Researcher: The target is MoaD, a molybdenum cofactor biosynthesis protein from Leptolinea. Its sequence, possibly a single domain, is: MVNINLHAVFSVETGVKKFRLDIPEGTPAGKAILQIVALYPALRKYWITEDNGLSEHVFVVLNGKDIYTYPEGLQTLLTAEDTLDFFSPLAGG

The starting design is an 89-residue minibinder: PSPMARAVVKEFKEIYPQYKNVDNDLLYKIVELLIKYFFEYYAELGDFDDAVDDALGDVLNIYKGSKELIYIATRLAIILEEYLKPALA

Predicted starting complex, target first:
């Protein structure tokens, strides 16, 4: 299980702030993001670009560190009890 | 700047070396605003996560004319959260 925290507009759009995601150990962070969007389709317009990449308007934070500080970026493998936080850097929209 | 703001800015520059040349006084101002608004919202709301989000929202609104400062403020808030949690636990 991985802990998921949705911040600001992401919690408003989904109606959920915190939940646990049931994924296999060793799942890449990017794959976990796609599973969250599958559970909460309202997030797609915020997180996924037209080219199916990750939007610059969501900061993905793994265990308190921006995911892009890890060498593998979105390919970083998740382990049990990891925490993913999703922050919005947009002021008012 | 407070000891907490100094610690946050130090860690920020360790994590994000691309910001090594950003003026520390600017970073201290942003962190001090985040701290101020956090405690104001925490006193009002009683909820840690909501206070973080609302404090960040206010700071982002101040700097909304600069994409770079918006990203800096968000990254500072993420680091600051880790310092605030043990201070309130």

Where does it sit?

Modeller: On the target's strand residues Phe59, Val61 and Phe87 and the loop around Pro89, with charged residues at the rim. The binder mainly uses its third and fourth helices. All structures and binding changes here are computed from modelled interfaces, not measured.

Researcher: The binder's Ile70, in helix 4, rests against the target's Pro89. What would you expect Ile70Gly to do to binding?

Modeller: Probably strengthen it greatly. Gly70 only grazes Pro89, but the binder's Tyr71 gains contact with the target's Glu56. Removing bulk may let the helix settle better. This design becomes the template, the best so far, on which the next replacement is made.

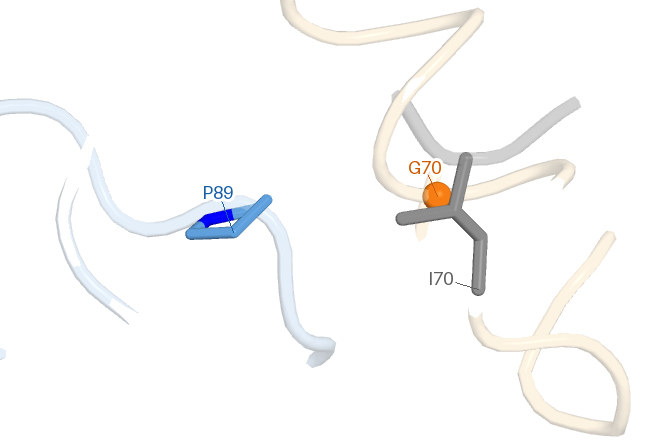
Ile70Gly beside the target's Pro89, with the old side chain gray, the new residue orange and target residues blue. These views use one predicted model apiece and draw its polar contacts as dashes; the text follows the consensus of the predictions, so the two can differ.

Researcher: The binder's Leu60, in helix 3, lies against the target's Pro89, Leu90 and Ala91. Does Leu60Met impair binding?

Modeller: Yes, predicted binding is badly impaired. Methionine touches the same residues, while the binder's Tyr71 loses its packing against Glu56. The longer side chain may shift the fit, though the contacts hardly explain so large a loss. Leucine stays.

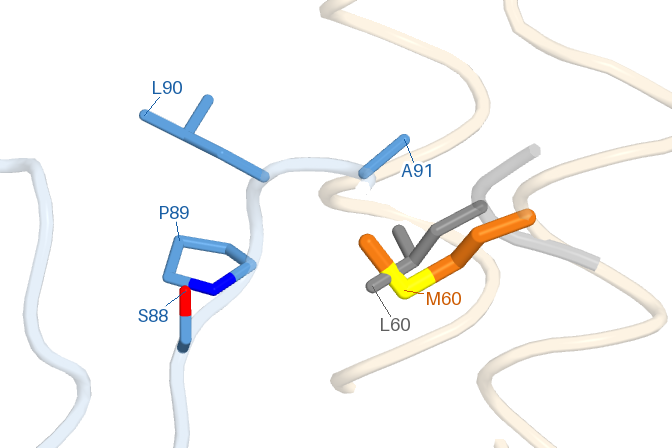
Leu60Met with the target's loop from Ser88 to Ala91.

Researcher: The binder's Tyr71, in helix 4, hydrogen-bonds to the target's Glu56 and touches it, Phe59 and Pro89. Is complex formation favoured or disfavoured by Tyr71Phe?

Modeller: Favoured, in the prediction. The hydrogen bond goes, but the ring keeps all three packing partners. Perhaps the hydroxyl's bond does not repay the cost of taking it out of water. Phe71 joins the template.

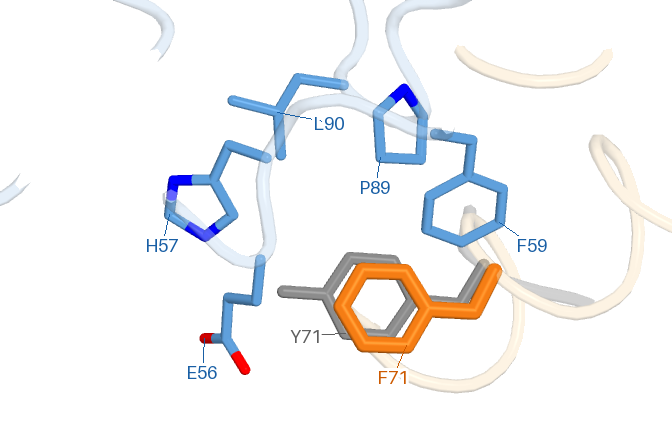
Tyr71Phe among the target's Glu56, His57, Phe59 and Pro89.

Researcher: Back at the binder's Leu60, against the target's Pro89 to Ala91, what do you expect from Leu60Lys?

Modeller: Probably much weaker binding. The complex has no reliable predicted arrangement, so new contacts cannot be assigned. A long, charged side chain plausibly suits this nonpolar loop poorly. The template stands.

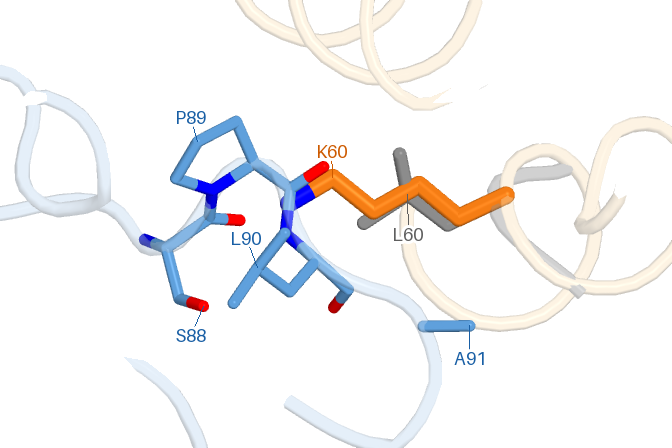
Leu60Lys laid onto the earlier design's pose, beside the target's Ser88 to Ala91.

Researcher: The binder's Phe71 contacts the target's Glu56, Phe59 and Pro89. Does Phe71Ile impair binding?

Modeller: Yes, severely in the model, which leaves the binder's placement uncertain. Isoleucine is hydrophobic too, but its short, branched shape probably cannot stand in for a flat ring. Phenylalanine stays.

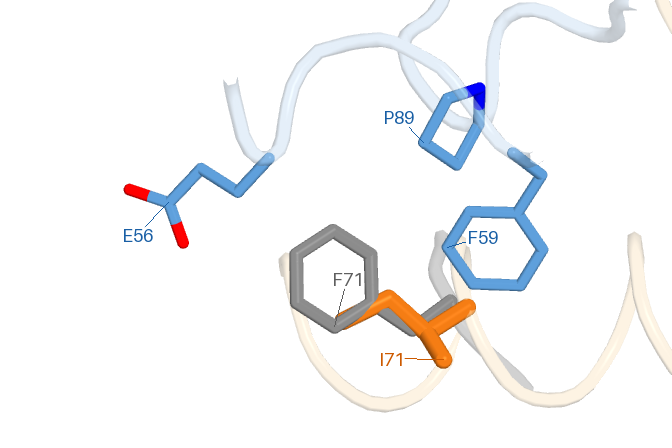
Phe71Ile with the target's Glu56, Phe59 and Pro89.

Researcher: With that ring still against the same three residues, is the complex favoured or disfavoured by Phe71Arg?

Modeller: Strongly disfavoured, by prediction. Arginine retains only the target's Phe59 and forms no salt bridge with Glu56. A flexible, charged chain seems a poor cover for this patch, and it is not kept.

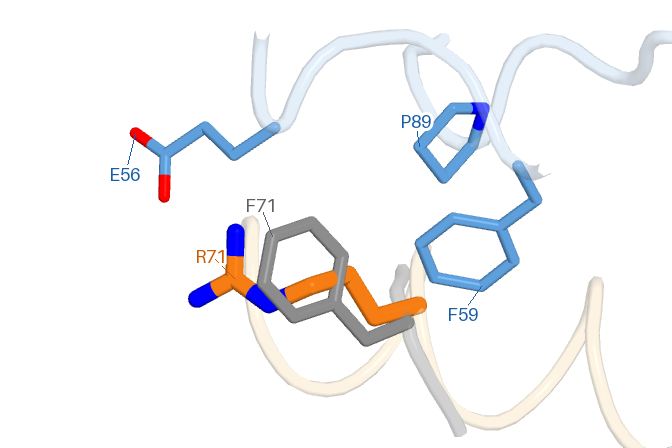
Phe71Arg with the target's Glu56, Phe59 and Pro89.

Researcher: And what would you expect of Phe71Leu, at those same contacts?

Modeller: Probably a large loss of binding. Leucine reaches only the target's Pro89. Together, these designs suggest that an aromatic ring is needed to span all three partners. The template keeps Phe71.

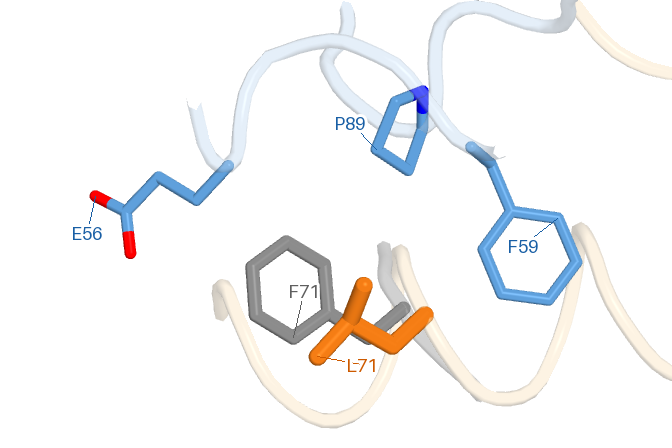
Phe71Leu with the target's Glu56, Phe59 and Pro89.

Researcher: The binder's Glu82, in helix 4, has no lasting contact with the target. Does Glu82Lys impair binding?

Modeller: No; predicted binding is left about intact. Lysine finds no steady partner either, which is probably why reversing the charge matters little. Glu82 stays.

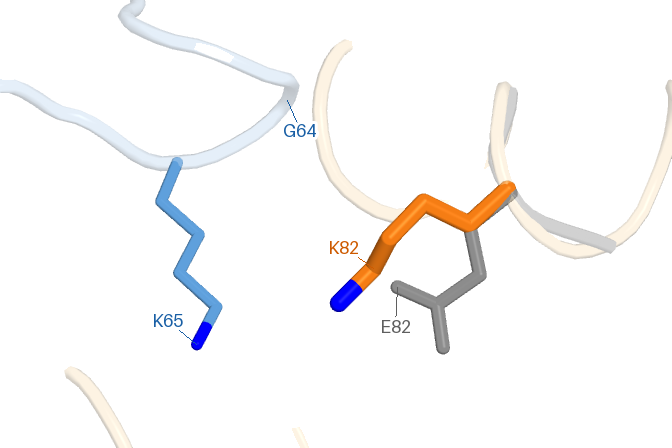
Glu82Lys near the target's Gly64 and Lys65.

Researcher: Its neighbour Glu81 just brushes the target's Phe87. Is complex formation favoured or disfavoured by Glu81Phe?

Modeller: Favoured, according to the model. Phenylalanine makes no consistent contact, so new packing does not explain it. The benefit may come from removing a negative charge near the target's Asp85. Phe81 enters the template.

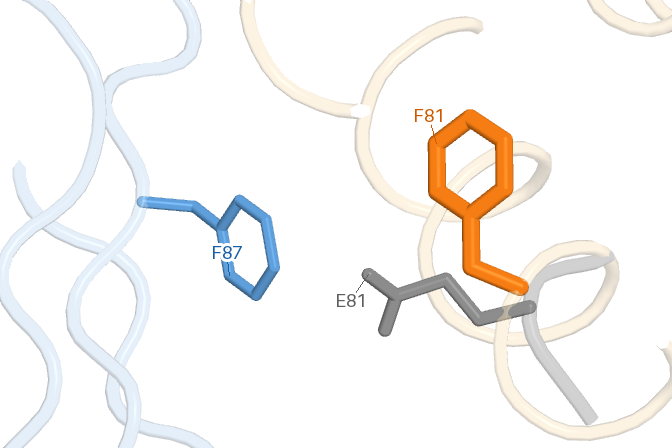
Glu81Phe near the target's Phe87.

Researcher: The binder's Ile78, in helix 4, sits on the target's Phe59, Val61 and Phe87. What should Ile78Ala do to binding?

Modeller: Probably weaken it greatly. Alanine loses Phe59, and the binder's Phe71 loses Glu56. The binder's Tyr16 trades its hydrogen bond to the target's Asp66 for packing, and both it and Ile15 now touch the target's Thr69. Underfilling the hydrophobic patch probably shifts the binder. Isoleucine stays.

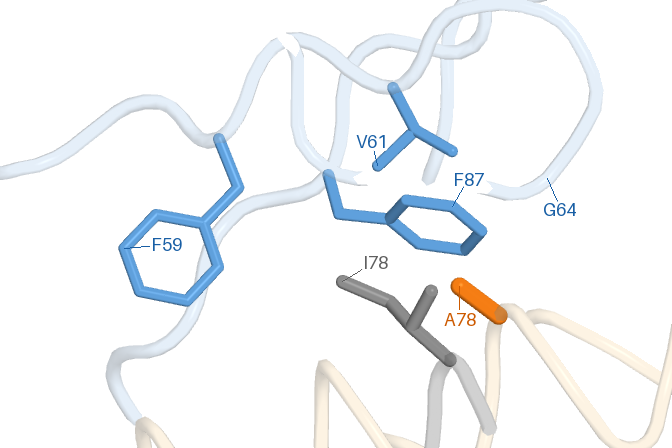
Ile78Ala with the target's Phe59, Val61 and Phe87.

Researcher: That loop residue, Tyr16, hydrogen-bonds to the target's Asp66 in the template. Does Tyr16His impair binding?

Modeller: No; computed binding is much the same, although histidine holds no steady contact. This peripheral bond apparently contributes little. The template is unchanged.

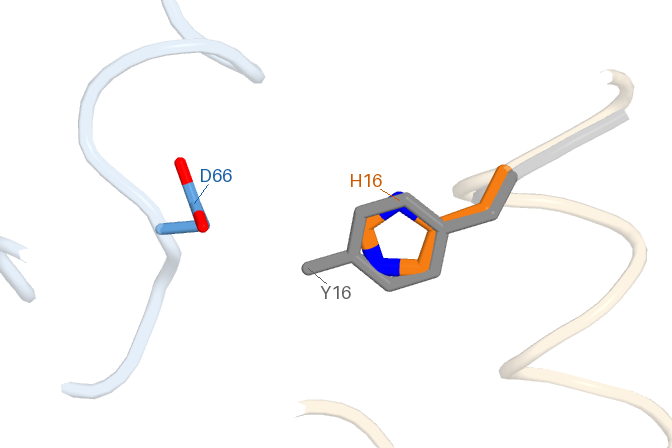
Tyr16His near the target's Asp66.

Researcher: The binder's Asp49, in helix 3, forms a salt bridge with the target's Lys18. Is the complex favoured or disfavoured by Asp49Glu?

Modeller: Neither; formation is predicted to be essentially unaffected. Glutamate keeps the bridge, presumably because the flexible lysine accommodates either length of acid. Asp49 stays.

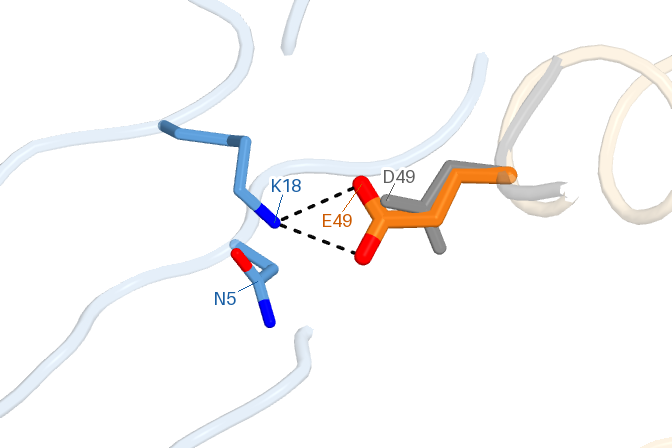
Asp49Glu with the target's Asn5 and Lys18.

Researcher: The binder's Arg75, in helix 4, leans on the target's Phe59. What would you expect Arg75Lys to do?

Modeller: Probably next to nothing. Lysine also leans on Phe59, and the binder's Tyr16 gains packing against the target's Asp66. Either side chain seems to offer enough hydrocarbon for the ring. Arginine stays.

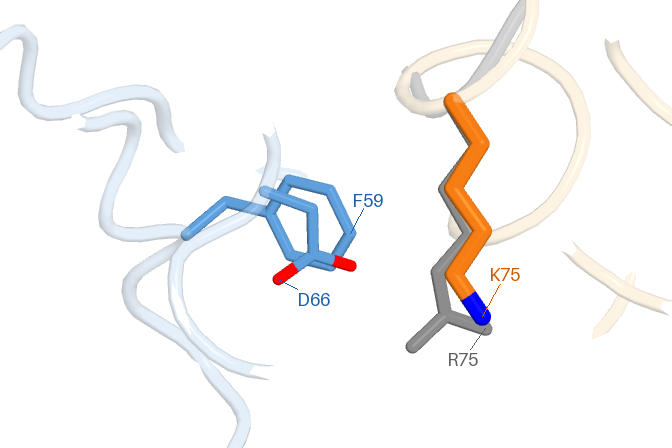
Arg75Lys with the target's Phe59 and Asp66.

Researcher: Returning to the binder's Ile78, on the target's Phe59, Val61 and Phe87, does Ile78Trp impair binding?

Modeller: Yes, heavily in the prediction. Tryptophan keeps Val61 and Phe87 but loses Phe59, extending instead to the target's Gly64, Lys65 and Asp66; the binder's Tyr16 also packs against Asp66. The ring seems too large and spills onto a polar loop. Like alanine, it gives up Phe59 and is not kept.

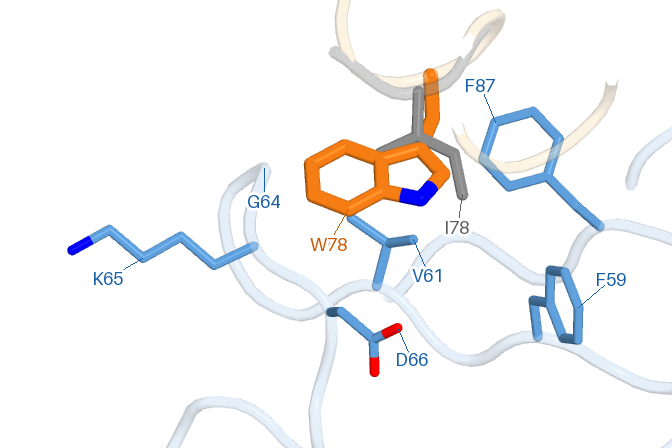
Ile78Trp with the target's Phe59, Val61, Gly64 to Asp66 and Phe87.

Researcher: The binder's Val52, in helix 3, only skims the target's Phe87. Is complex formation favoured or disfavoured by Val52Pro?

Modeller: Disfavoured, in the model. Proline has no steady contact, while the target's Lys17 gains a backbone hydrogen bond with the binder's Asp49 and a salt bridge with its Asp53. Proline lacks the amide hydrogen a helix uses, so distortion may outweigh those gains. Valine stays.

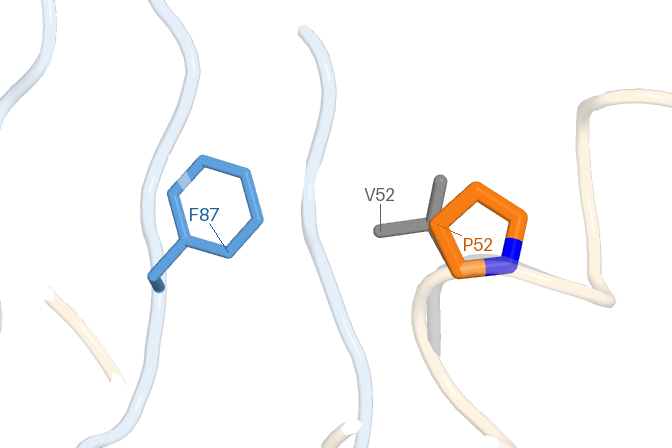
Val52Pro near the target's Phe87.

Researcher: A turn along, the binder's Leu56 lightly touches the target's Phe87 and Ser88. What do you expect from Leu56Ile?

Modeller: Probably no real change in binding. Isoleucine packs more definitely against Phe87, but the two similar hydrophobic side chains seem to serve equally well. Leu56 stays.

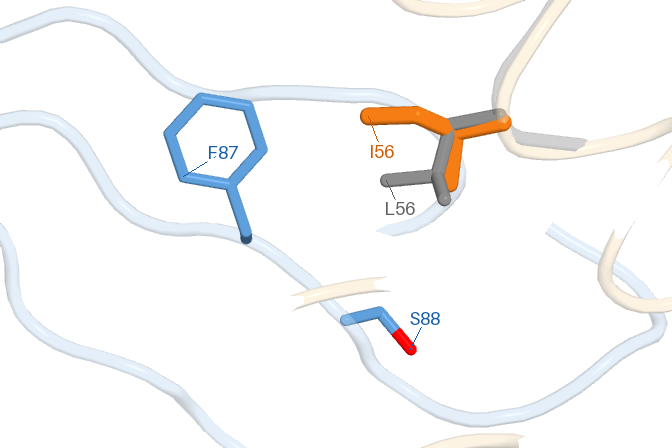
Leu56Ile with the target's Phe87 and Ser88.

Researcher: The binder's Leu60 still lies along the target's Pro89, Leu90 and Ala91. Does Leu60Gln impair binding?

Modeller: No; modelled binding is about intact. Glutamine keeps Ala91 and hydrogen-bonds to the backbone of the target's Ser88, perhaps offsetting the lost packing. It is uncharged and shorter than methionine or lysine, which may help it fit. The template retains leucine.

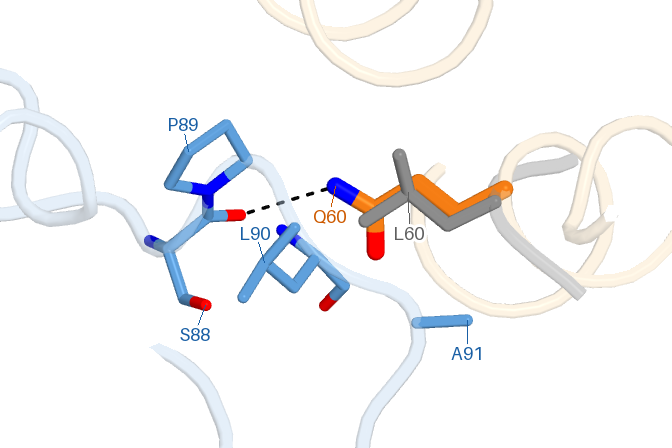
Leu60Gln with the target's loop from Ser88 to Ala91.

Researcher: The binder's Phe81 has no stable partner on the target. Is the complex favoured or disfavoured by Phe81Arg?

Modeller: Favoured, by prediction. Arginine forms a salt bridge with the target's Asp85 and lies against Phe87. The binder's Asp49 now touches the target's His7, but also comes close to Asp85, a like charge. Going from acidic to neutral to basic helps at each step, suggesting that charge matters here. Arg81 joins the template.

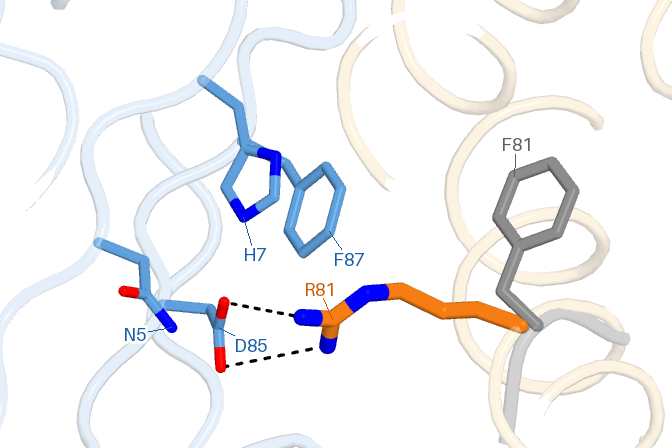
Phe81Arg with the target's Asn5, His7, Asp85 and Phe87.

Researcher: What would you expect from Val52Thr, where the binder's valine grazes the target's Phe87?

Modeller: Probably little effect on binding. Threonine makes no steady contact, and the binder's Asp49 is no longer close to the target's Asp85. Since threonine loses the same light touch as proline, proline's penalty more likely comes from the backbone. Val52 stays.

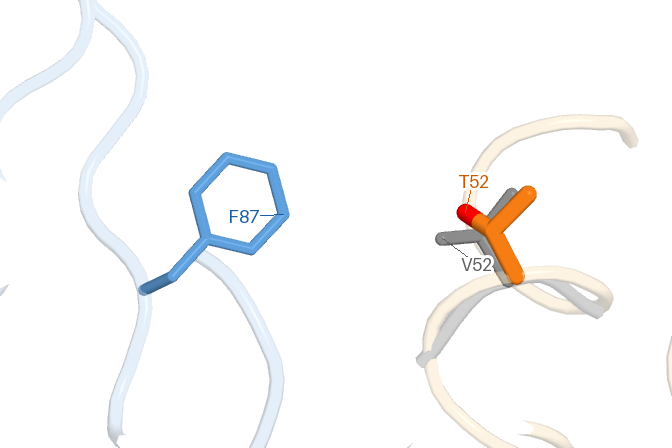
Val52Thr near the target's Phe87.

Researcher: Which design is best overall?

Modeller: The one carrying Ile70Gly/Tyr71Phe/Glu81Arg. It has a confidently modelled interface and is predicted to bind far better than the start. Its sequence is: PSPMARAVVKEFKEIYPQYKNVDNDLLYKIVELLIKYFFEYYAELGDFDDAVDDALGDVLNIYKGSKELGFIATRLAIILREYLKPALA

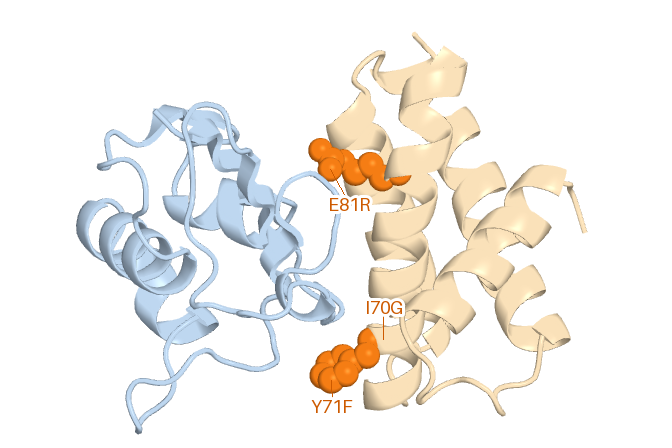
The final complex, with the target pale blue, the binder pale orange and the side chains that differ from the start as orange spheres.

Researcher: What does this target want from a binder?

Modeller: The predictions favour a closely fitted hydrophobic centre. On the binder, that means phenylalanine at 71 spanning the target's Glu56, Phe59 and Pro89, and a medium-sized isoleucine at 78 covering Phe59, Val61 and Phe87. Glycine is preferred to isoleucine at 70, and position 60 takes leucine or glutamine against the target's Pro89 loop.

At the rim, they favour arginine at 81, opposite the target's Asp85. The binder's Asp49, Asp50 and Lys67 pair with the target's Lys18, Lys17 and Glu56. The binder's Asp53 hydrogen-bonds to His7 and the Ala8 backbone, and its Thr74 rests on Phe59 and Pro89, though of these five positions only 49 is varied here. Binder positions 16, 49, 56, 75 and 82 tolerate the replacements tried.

The predictions argue against non-aromatic residues at 71, much smaller or larger ones at 78, methionine or lysine at 60, an acid at 81, and proline within the helix at 52.